Biochemist: The target is a single-stranded DNA-binding protein from Pedobacter.

Target sequence: MKNVINKVTLTGNAGTEVQIKNFTEKQKLARVSLAVNEYYKNIKGEPVKRTHWFQLVFWNEHADRALDTIKKGTRLTIEGRLQSLNYETKKGLKRQVTEIVVQTMQAINN

Starting binder: MEKELMKIAQRVLKEYPGGSSEEAMREFLKEVRKVMGEDESEKTDQAIVDYARFFARVLEQREQ

The two are predicted to dock like this:
Amino acid sequence: MKNVINKVTLTGNAGTEVQIKNFTEKQKLARVSLAVNEYYKNIKGEPVKRTHWFQLVFWNEHADRALDTIKKGTRLTIEGRLQSLNYETKKGLKRQVTEIVVQTMQAINN
Amino acid sequence: MEKELMKIAQRVLKEYPGGSSEEAMREFLKEVRKVMGEDESEKTDQAIVDYARFFARVLEQREQ
């Protein structure tokens, strides 16, 4: 496990308010969607914006900081790791969800 | 329900100590669905994903 590189750094805007789930006294989760804009020119030379959406997950003390810091629209820079969740629905359908487990965050208020 | 969630997680880990994380996850969610069977708010797709996140966290912490 130690020689694996799994690091993501992104700057974007929160697309939602922070959603909290308390599992136990020691395990708390915050969920936030992050909009990351990519700007480029198309083949006609016209400026185009493409928005990529990512699911951010904050655990425990990170969830508390997220709740205190992030509002819908907040611009933030995060560093974290990708996590793939594989599970089956009640009907047996396989689902995969990819998310970013946030390790550091800094809000950019400007 | 917090007590039940940790008990389920611990039982699954004991039963599948050397099994794959996918098998453990499947069993964990199966047991969670049984316990949450009477609470319709806990049967949503979002709730199930959150419980999967919880168990993935438990697995990660077990591995140090």

Structural biologist: Every structure and outcome here comes from a model's prediction rather than an experiment.

Biochemist: First come E2Y and F54Q. The binder's Glu2 and Phe54 both touch the target's Phe23 and Thr24, and Phe54 also reaches Gln27. Which is predicted to bind more tightly, this design or the start?

Structural biologist: The start, by far, so it remains the incumbent. The variant has no reliable pose. Losing aromatic packing against the target's Phe23 could be responsible, but the two mutations cannot be separated.

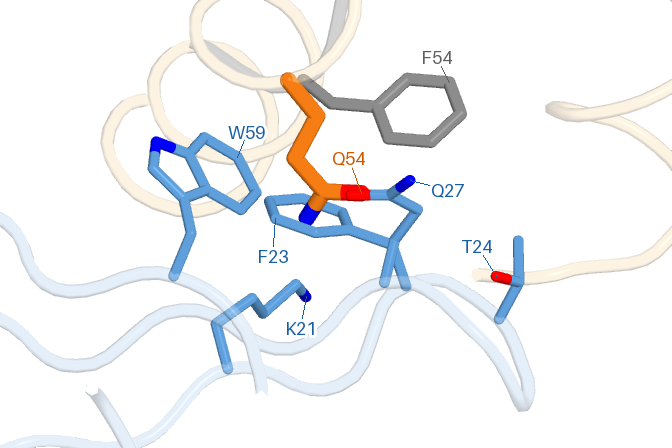
F54Q laid onto the earlier pose near target Phe23, Thr24 and Gln27, with the old side chain gray, the new one orange and the target's residues blue. In every panel, a dashed line is a polar contact in that particular model; the text counts only contacts that most of the models share.

Biochemist: The binder's Gln46 touches target Arg31, while its Arg53 lies against target Leu29, Val57, Trp59 and Leu85 and pairs with Glu99. Could Q46H with R53Y cost some grip?

Structural biologist: Yes, the predicted grip loosens. No trustworthy pose emerges, so contacts cannot tell us why.

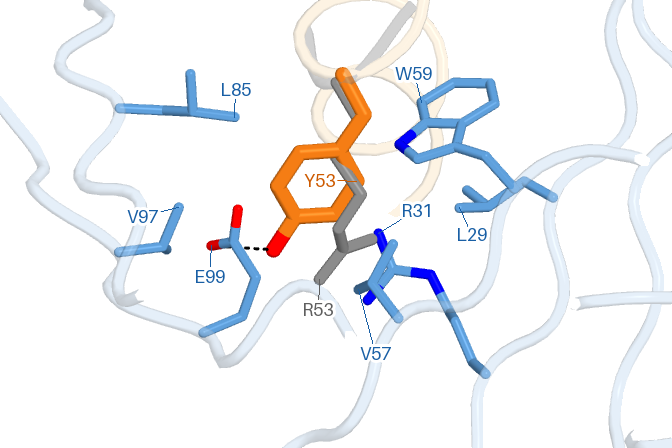
R53Y near target Arg31, Trp59 and Glu99.

Biochemist: Binder Leu29 rests on target Tyr87, and binder Arg57 on target Trp59. If we make L29F and R57E, do we lose affinity?

Structural biologist: No, predicted affinity is kept, and the incumbent stays. The pose shifts, but both replacements keep their partners. That suggests packing on Trp59 does not require a positive charge.

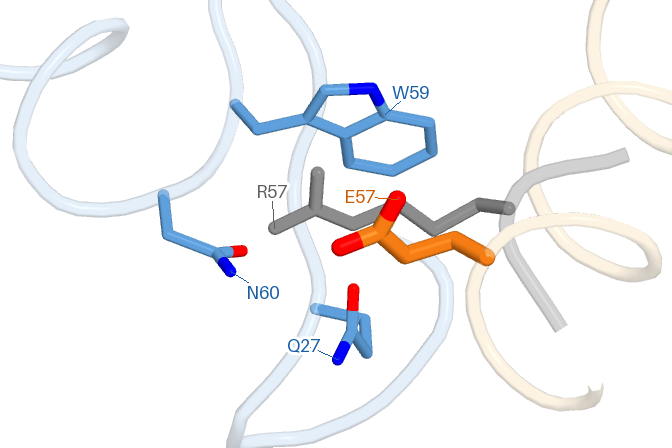
R57E near target Gln27, Trp59 and Asn60.

Biochemist: F54L alone replaces the binder ring that meets target Phe23, Thr24 and Gln27. Is it worse at binding?

Structural biologist: No, they are predicted to be comparable. Leucine still reaches the target's Phe23 and Gln27, so a nonaromatic hydrophobe apparently suffices.

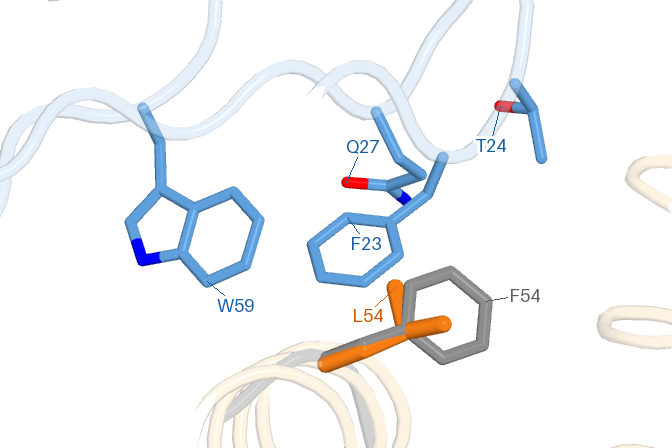
F54L near target Phe23, Thr24 and Gln27.

Biochemist: Binder Arg53 pairs with target Glu99 but also sits near the positive Arg31. What does R53D do to affinity?

Structural biologist: Nothing meaningful in the prediction. Aspartate forms a salt bridge with the target's Arg31 and a hydrogen bond with Gln83, but now faces the negative Glu99. Either charge seems to bring one attraction and one repulsion.

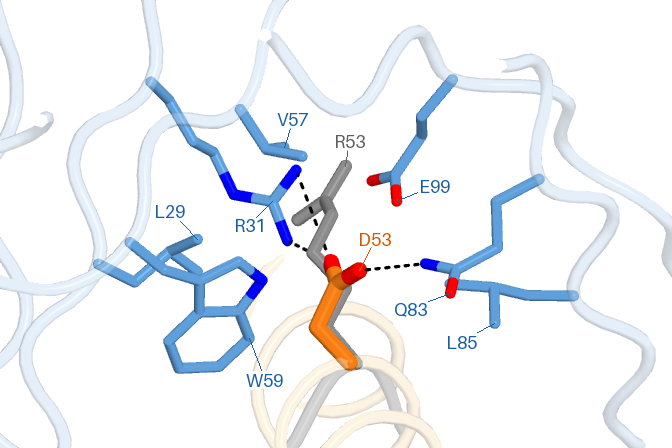
R53D near target Arg31, Gln83 and Glu99.

Biochemist: Binder Met6, in the first helix, touches target Thr24, and Arg57, in the third, lies on target Trp59. How does M6L with R57H rank against the incumbent?

Structural biologist: The variant is predicted to be stronger and becomes the incumbent. His57 stays on the target's Trp59 and adds hydrogen bonds to Gln27 and Asn60, while Leu6 only grazes Phe23. The pose also shifts, bringing binder Met36 and Glu40 to target Thr89. Histidine's polar ring plausibly helps, though neither mutation is isolated.

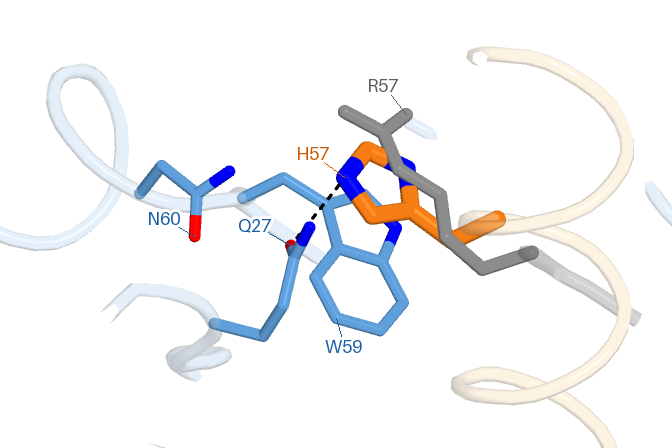
R57H near target Gln27, Trp59 and Asn60.

Biochemist: Next are A52L and R53S. Binder Ala52 touches target Leu85; Arg53 now contacts target Trp59, Gln83, Val97 and Glu99, still close to Arg31. Which binds more tightly, variant or incumbent?

Structural biologist: The model favors the variant, and both mutations carry forward. Leu52 spans the target's Leu85 and Tyr87, and Ser53 hydrogen-bonds to Glu99. Binder Phe54 also gains target Trp59. Fuller hydrophobic packing and relief of charge repulsion could both contribute.

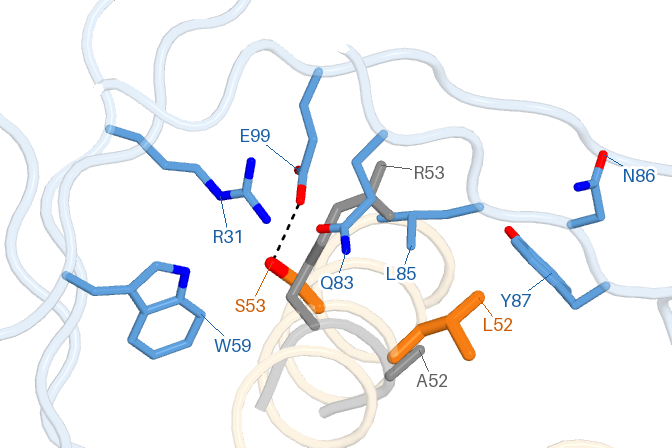
A52L and R53S near target Leu85, Tyr87 and Glu99.

Biochemist: Binder Leu6 brushes target Phe23 and Thr24, and binder Glu60 has a salt bridge to target Arg81. Could L6Q with E60I weaken the hold?

Structural biologist: Yes, the computed hold is far weaker. Gln6 has no consistent contact, and Ile60 merely skims target Gln83. Leaving Arg81 without a polar partner may hurt, but so may changing position 6.

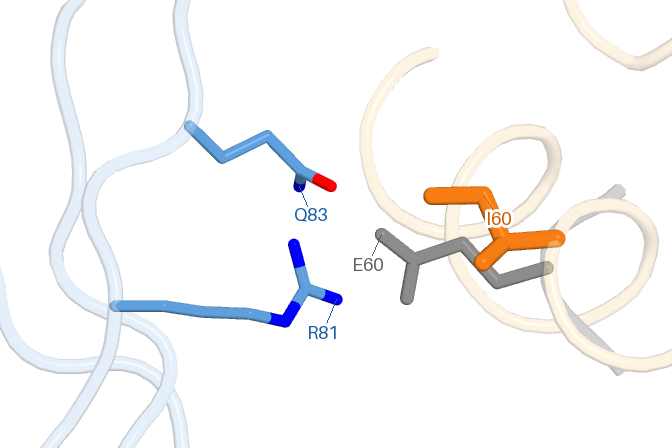
E60I near target Arg81 and Gln83.

Biochemist: Binder Tyr51 sits against target Phe23. Do we lose affinity with Y51E?

Structural biologist: Yes, predicted affinity falls sharply. Glutamate hardly reaches the ring, and binder Glu2 loses its salt bridge to target Lys21. A charged side chain seems a poor substitute for aromatic packing here.

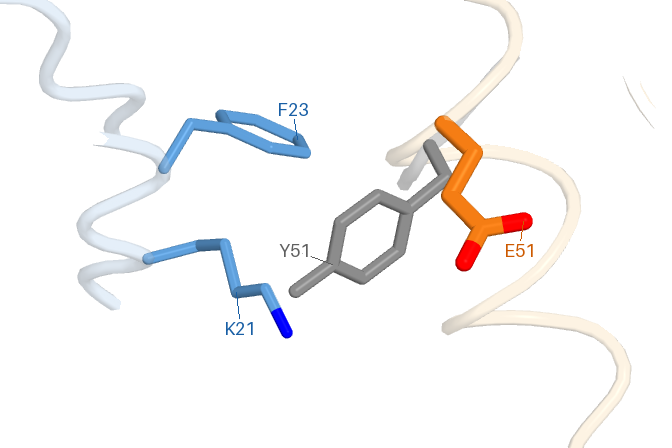
Y51E near target Lys21 and Phe23.

Biochemist: Binder Asp50 touches target Phe23 and forms salt bridges with Lys21 and Arg31. Is D50N a worse binder?

Structural biologist: No, the predictions are comparable. Asparagine keeps the target's Phe23 and hydrogen-bonds to Arg31, as binder Ser53 now does too. Neutral hydrogen bonds can apparently replace the charge pairs.

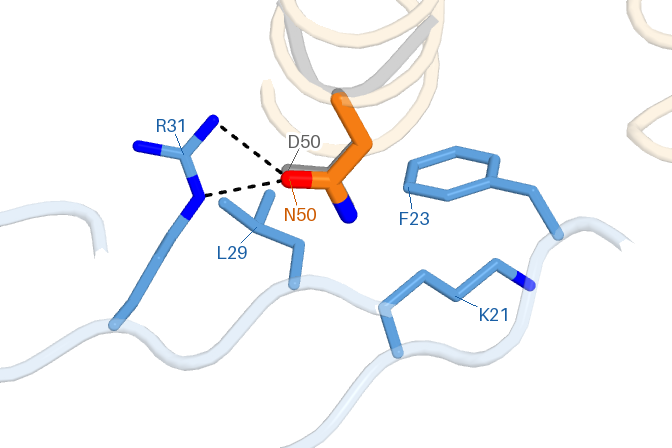
D50N near target Lys21, Phe23 and Arg31.

Biochemist: Binder His57 rests on target Trp59 and hydrogen-bonds to Gln27. What does H57Y do?

Structural biologist: Predicted affinity holds steady, so histidine stays. Tyrosine retains the target's Trp59 and hydrogen-bonds to Asn60 instead, so either polar ring seems to fit.

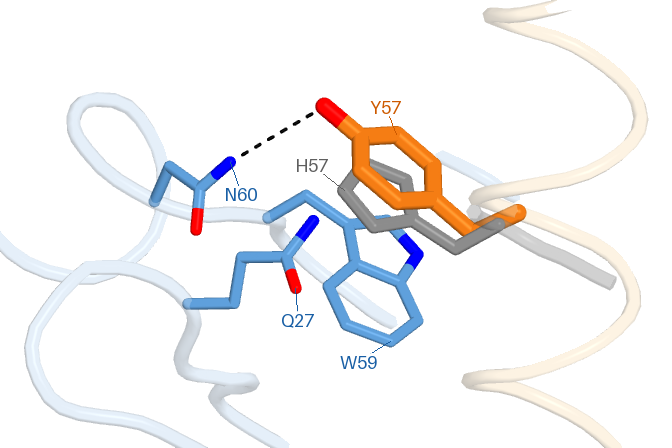
H57Y near target Gln27, Trp59 and Asn60.

Biochemist: Binder Ile48 leans on target Tyr87. Where does I48V rank?

Structural biologist: Level with the incumbent in predicted strength. Valine still reaches Tyr87, so the extra carbon looks dispensable.

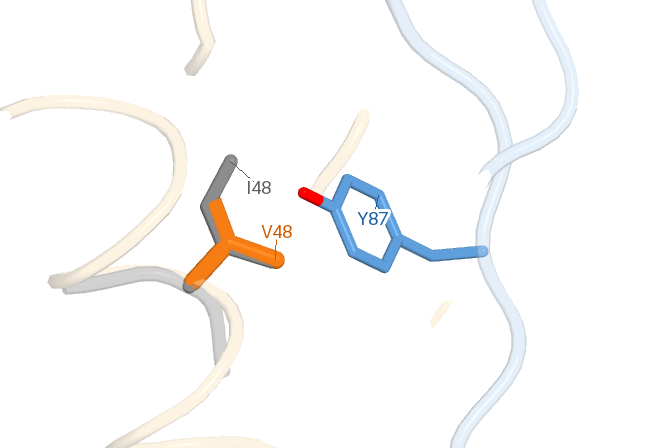
I48V near target Tyr87.

Biochemist: E60Q neutralizes the binder's salt-bridge partner for target Arg81. Which version binds more tightly?

Structural biologist: Neither; the model finds them equivalent. Glutamine hydrogen-bonds to Arg81, suggesting that a polar partner is enough.

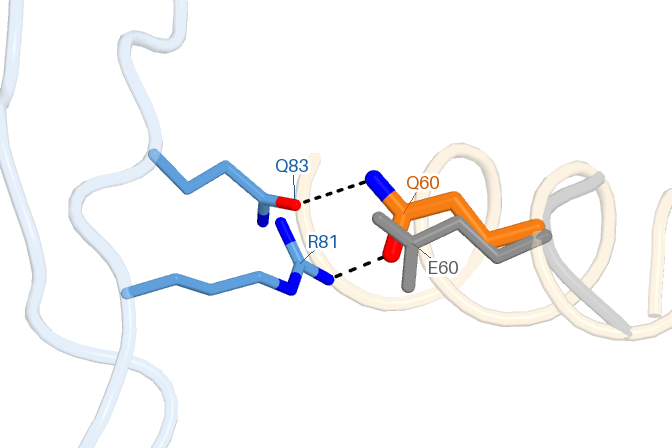
E60Q near target Arg81 and Gln83.

Biochemist: Binder Leu29 and Leu52 both contact target Tyr87, and Leu52 also covers Leu85. Could L29T with L52K cost some grip?

Structural biologist: Yes, the modelled grip loosens. Thr29 makes no lasting contact. Lys52 keeps the target's Tyr87 and hydrogen-bonds to the Asn86 backbone, but leaves Leu85. The new bond probably cannot repay the pair's lost hydrophobic packing.

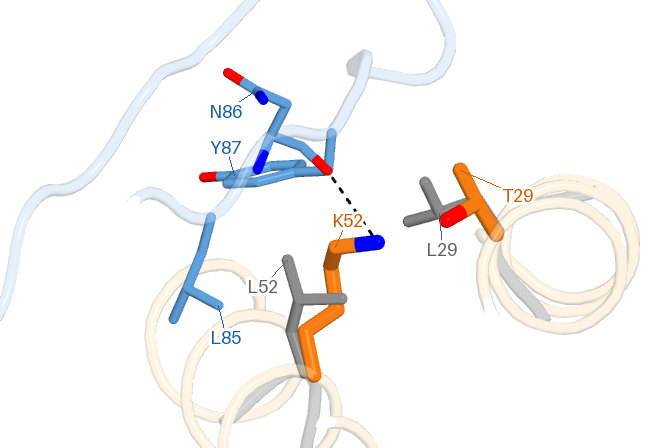
L29T and L52K near target Leu85, Asn86 and Tyr87.

Biochemist: Binder Leu6 lightly touches target Phe23 and Thr24, as Ala56 does target Gln83 and Leu85. If we make L6M and A56P, do we lose affinity?

Structural biologist: Yes, a great deal in the prediction. Met6 meets the target's Phe23 and Pro56 its Gln83, but binder Met36 and Asp45 lose contact with target Tyr87. Methionine was there at the start, so I suspect the proline, which could distort the main binding helix.

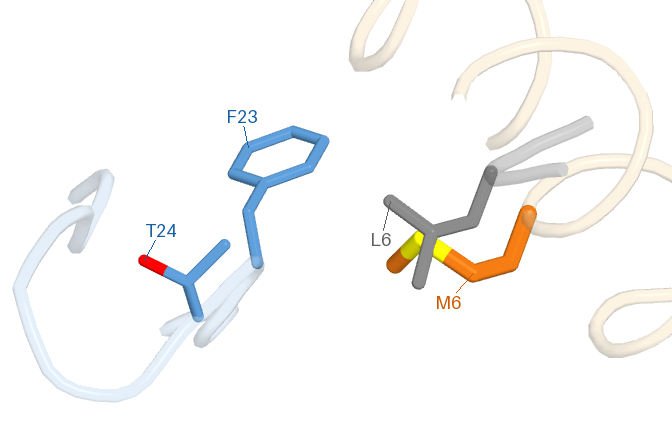
L6M near target Phe23 and Thr24.

Biochemist: Now L29I and D50G. Binder Leu29 lies on target Tyr87, and Asp50 engages target Lys21, Phe23 and Arg31. Is this design worse at binding?

Structural biologist: Yes, it is predicted to be far worse, with no dependable pose. Glycine removes the side chain and tends to destabilize helices, though the isoleucine may share the blame.

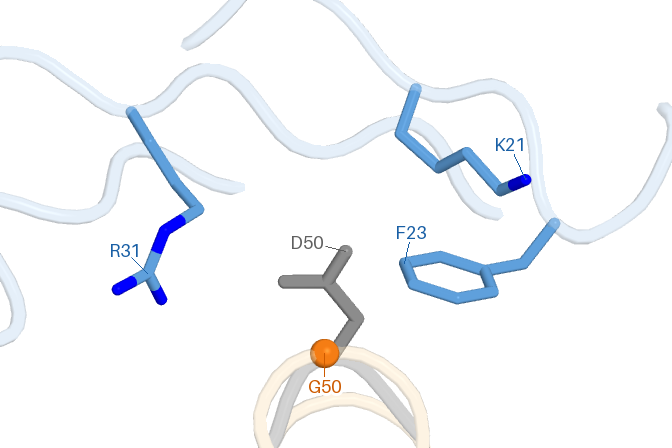
D50G near target Lys21, Phe23 and Arg31.

Biochemist: What does A56T do, given that binder Ala56 only brushes target Gln83 and Leu85?

Structural biologist: Nothing meaningful to computed affinity. Threonine settles against Gln83, but that contact seems to add little.

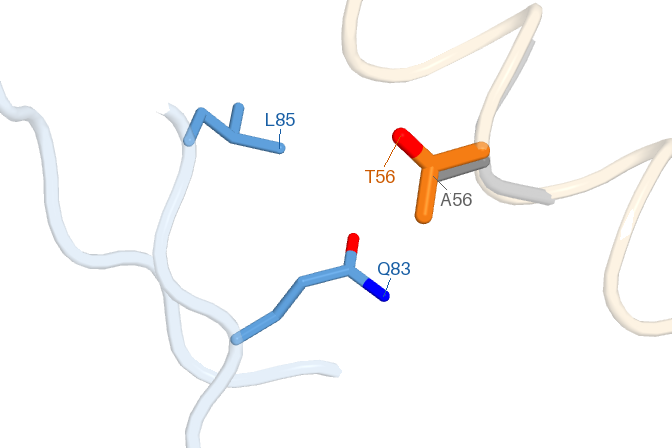
A56T near target Gln83 and Leu85.

Biochemist: And how does A56R rank, with a much longer side chain at that lightly touching position?

Structural biologist: Equivalent to the incumbent, by prediction. Arginine lies along the target's Gln83 and hydrogen-bonds to the Ser84 backbone. There appears to be room here, but little reward for filling it.

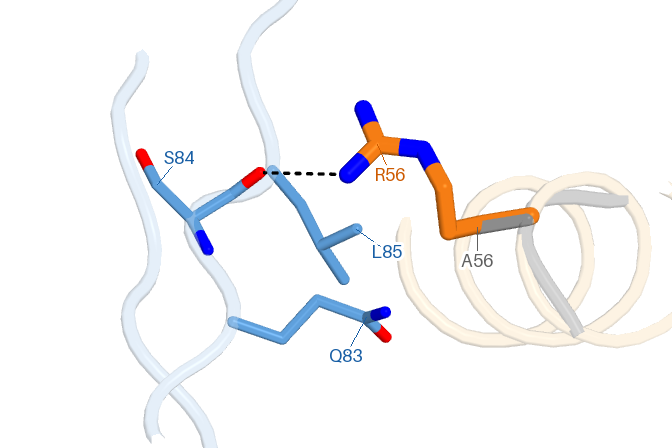
A56R near target Gln83, Ser84 and Leu85.

Biochemist: Binder Asp45 hydrogen-bonds to target Tyr87 and forms a salt bridge with Arg95. Compare D45H with the incumbent: which binds more tightly?

Structural biologist: The variant is predicted to, and it takes over. Histidine keeps the hydrogen bond and packs against both Tyr87 and Arg95, while binder Met36 gains target Lys90. The ring's broader contact seems to outweigh the lost salt bridge.

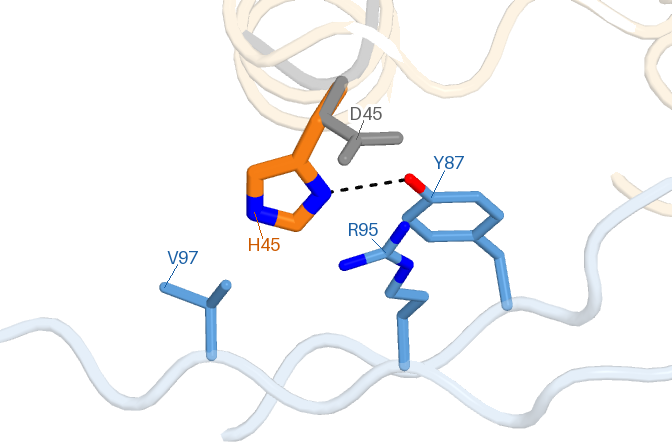
D45H near target Tyr87, Arg95 and Val97.

Biochemist: Which design is best overall?

Structural biologist: That one, carrying M6L, D45H, A52L, R53S and R57H. It is predicted to bind far better than the start, with a confidently modelled interface.

Final binder: MEKELLKIAQRVLKEYPGGSSEEAMREFLKEVRKVMGEDESEKTHQAIVDYLSFFAHVLEQREQ

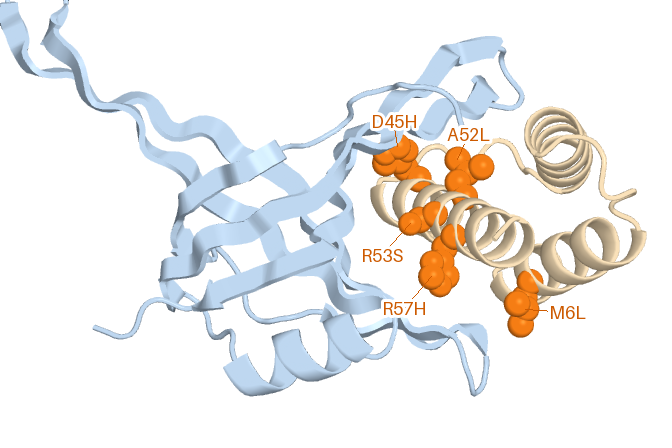
The final complex, with the target pale blue, the binder pale orange and side chains that differ from the start as orange spheres.

Biochemist: So what does this target want from a binder?

Structural biologist: The predictions favor an intact third helix laid across the target's strands, covering three aromatic residues. Target Tyr87 takes hydrophobic side chains at binder positions 29, 36, 48 and 52, plus histidine at 45. Target Phe23 takes tyrosine at 51 and phenylalanine or leucine at 54. Target Trp59 is well served by a polar ring at 57.

Between these patches, binder positions 50 and 60 suit acids or amides facing target Arg31 and Arg81, and a small polar residue at 53 fits beside target Glu99. Position 56 accepts several sizes.

The clearest thing to avoid is glutamate in place of Tyr51. Paired mutations also argue, less directly, against proline or glycine in that helix, polar replacements at 29, 52 or 54, and a hydrophobe at 60.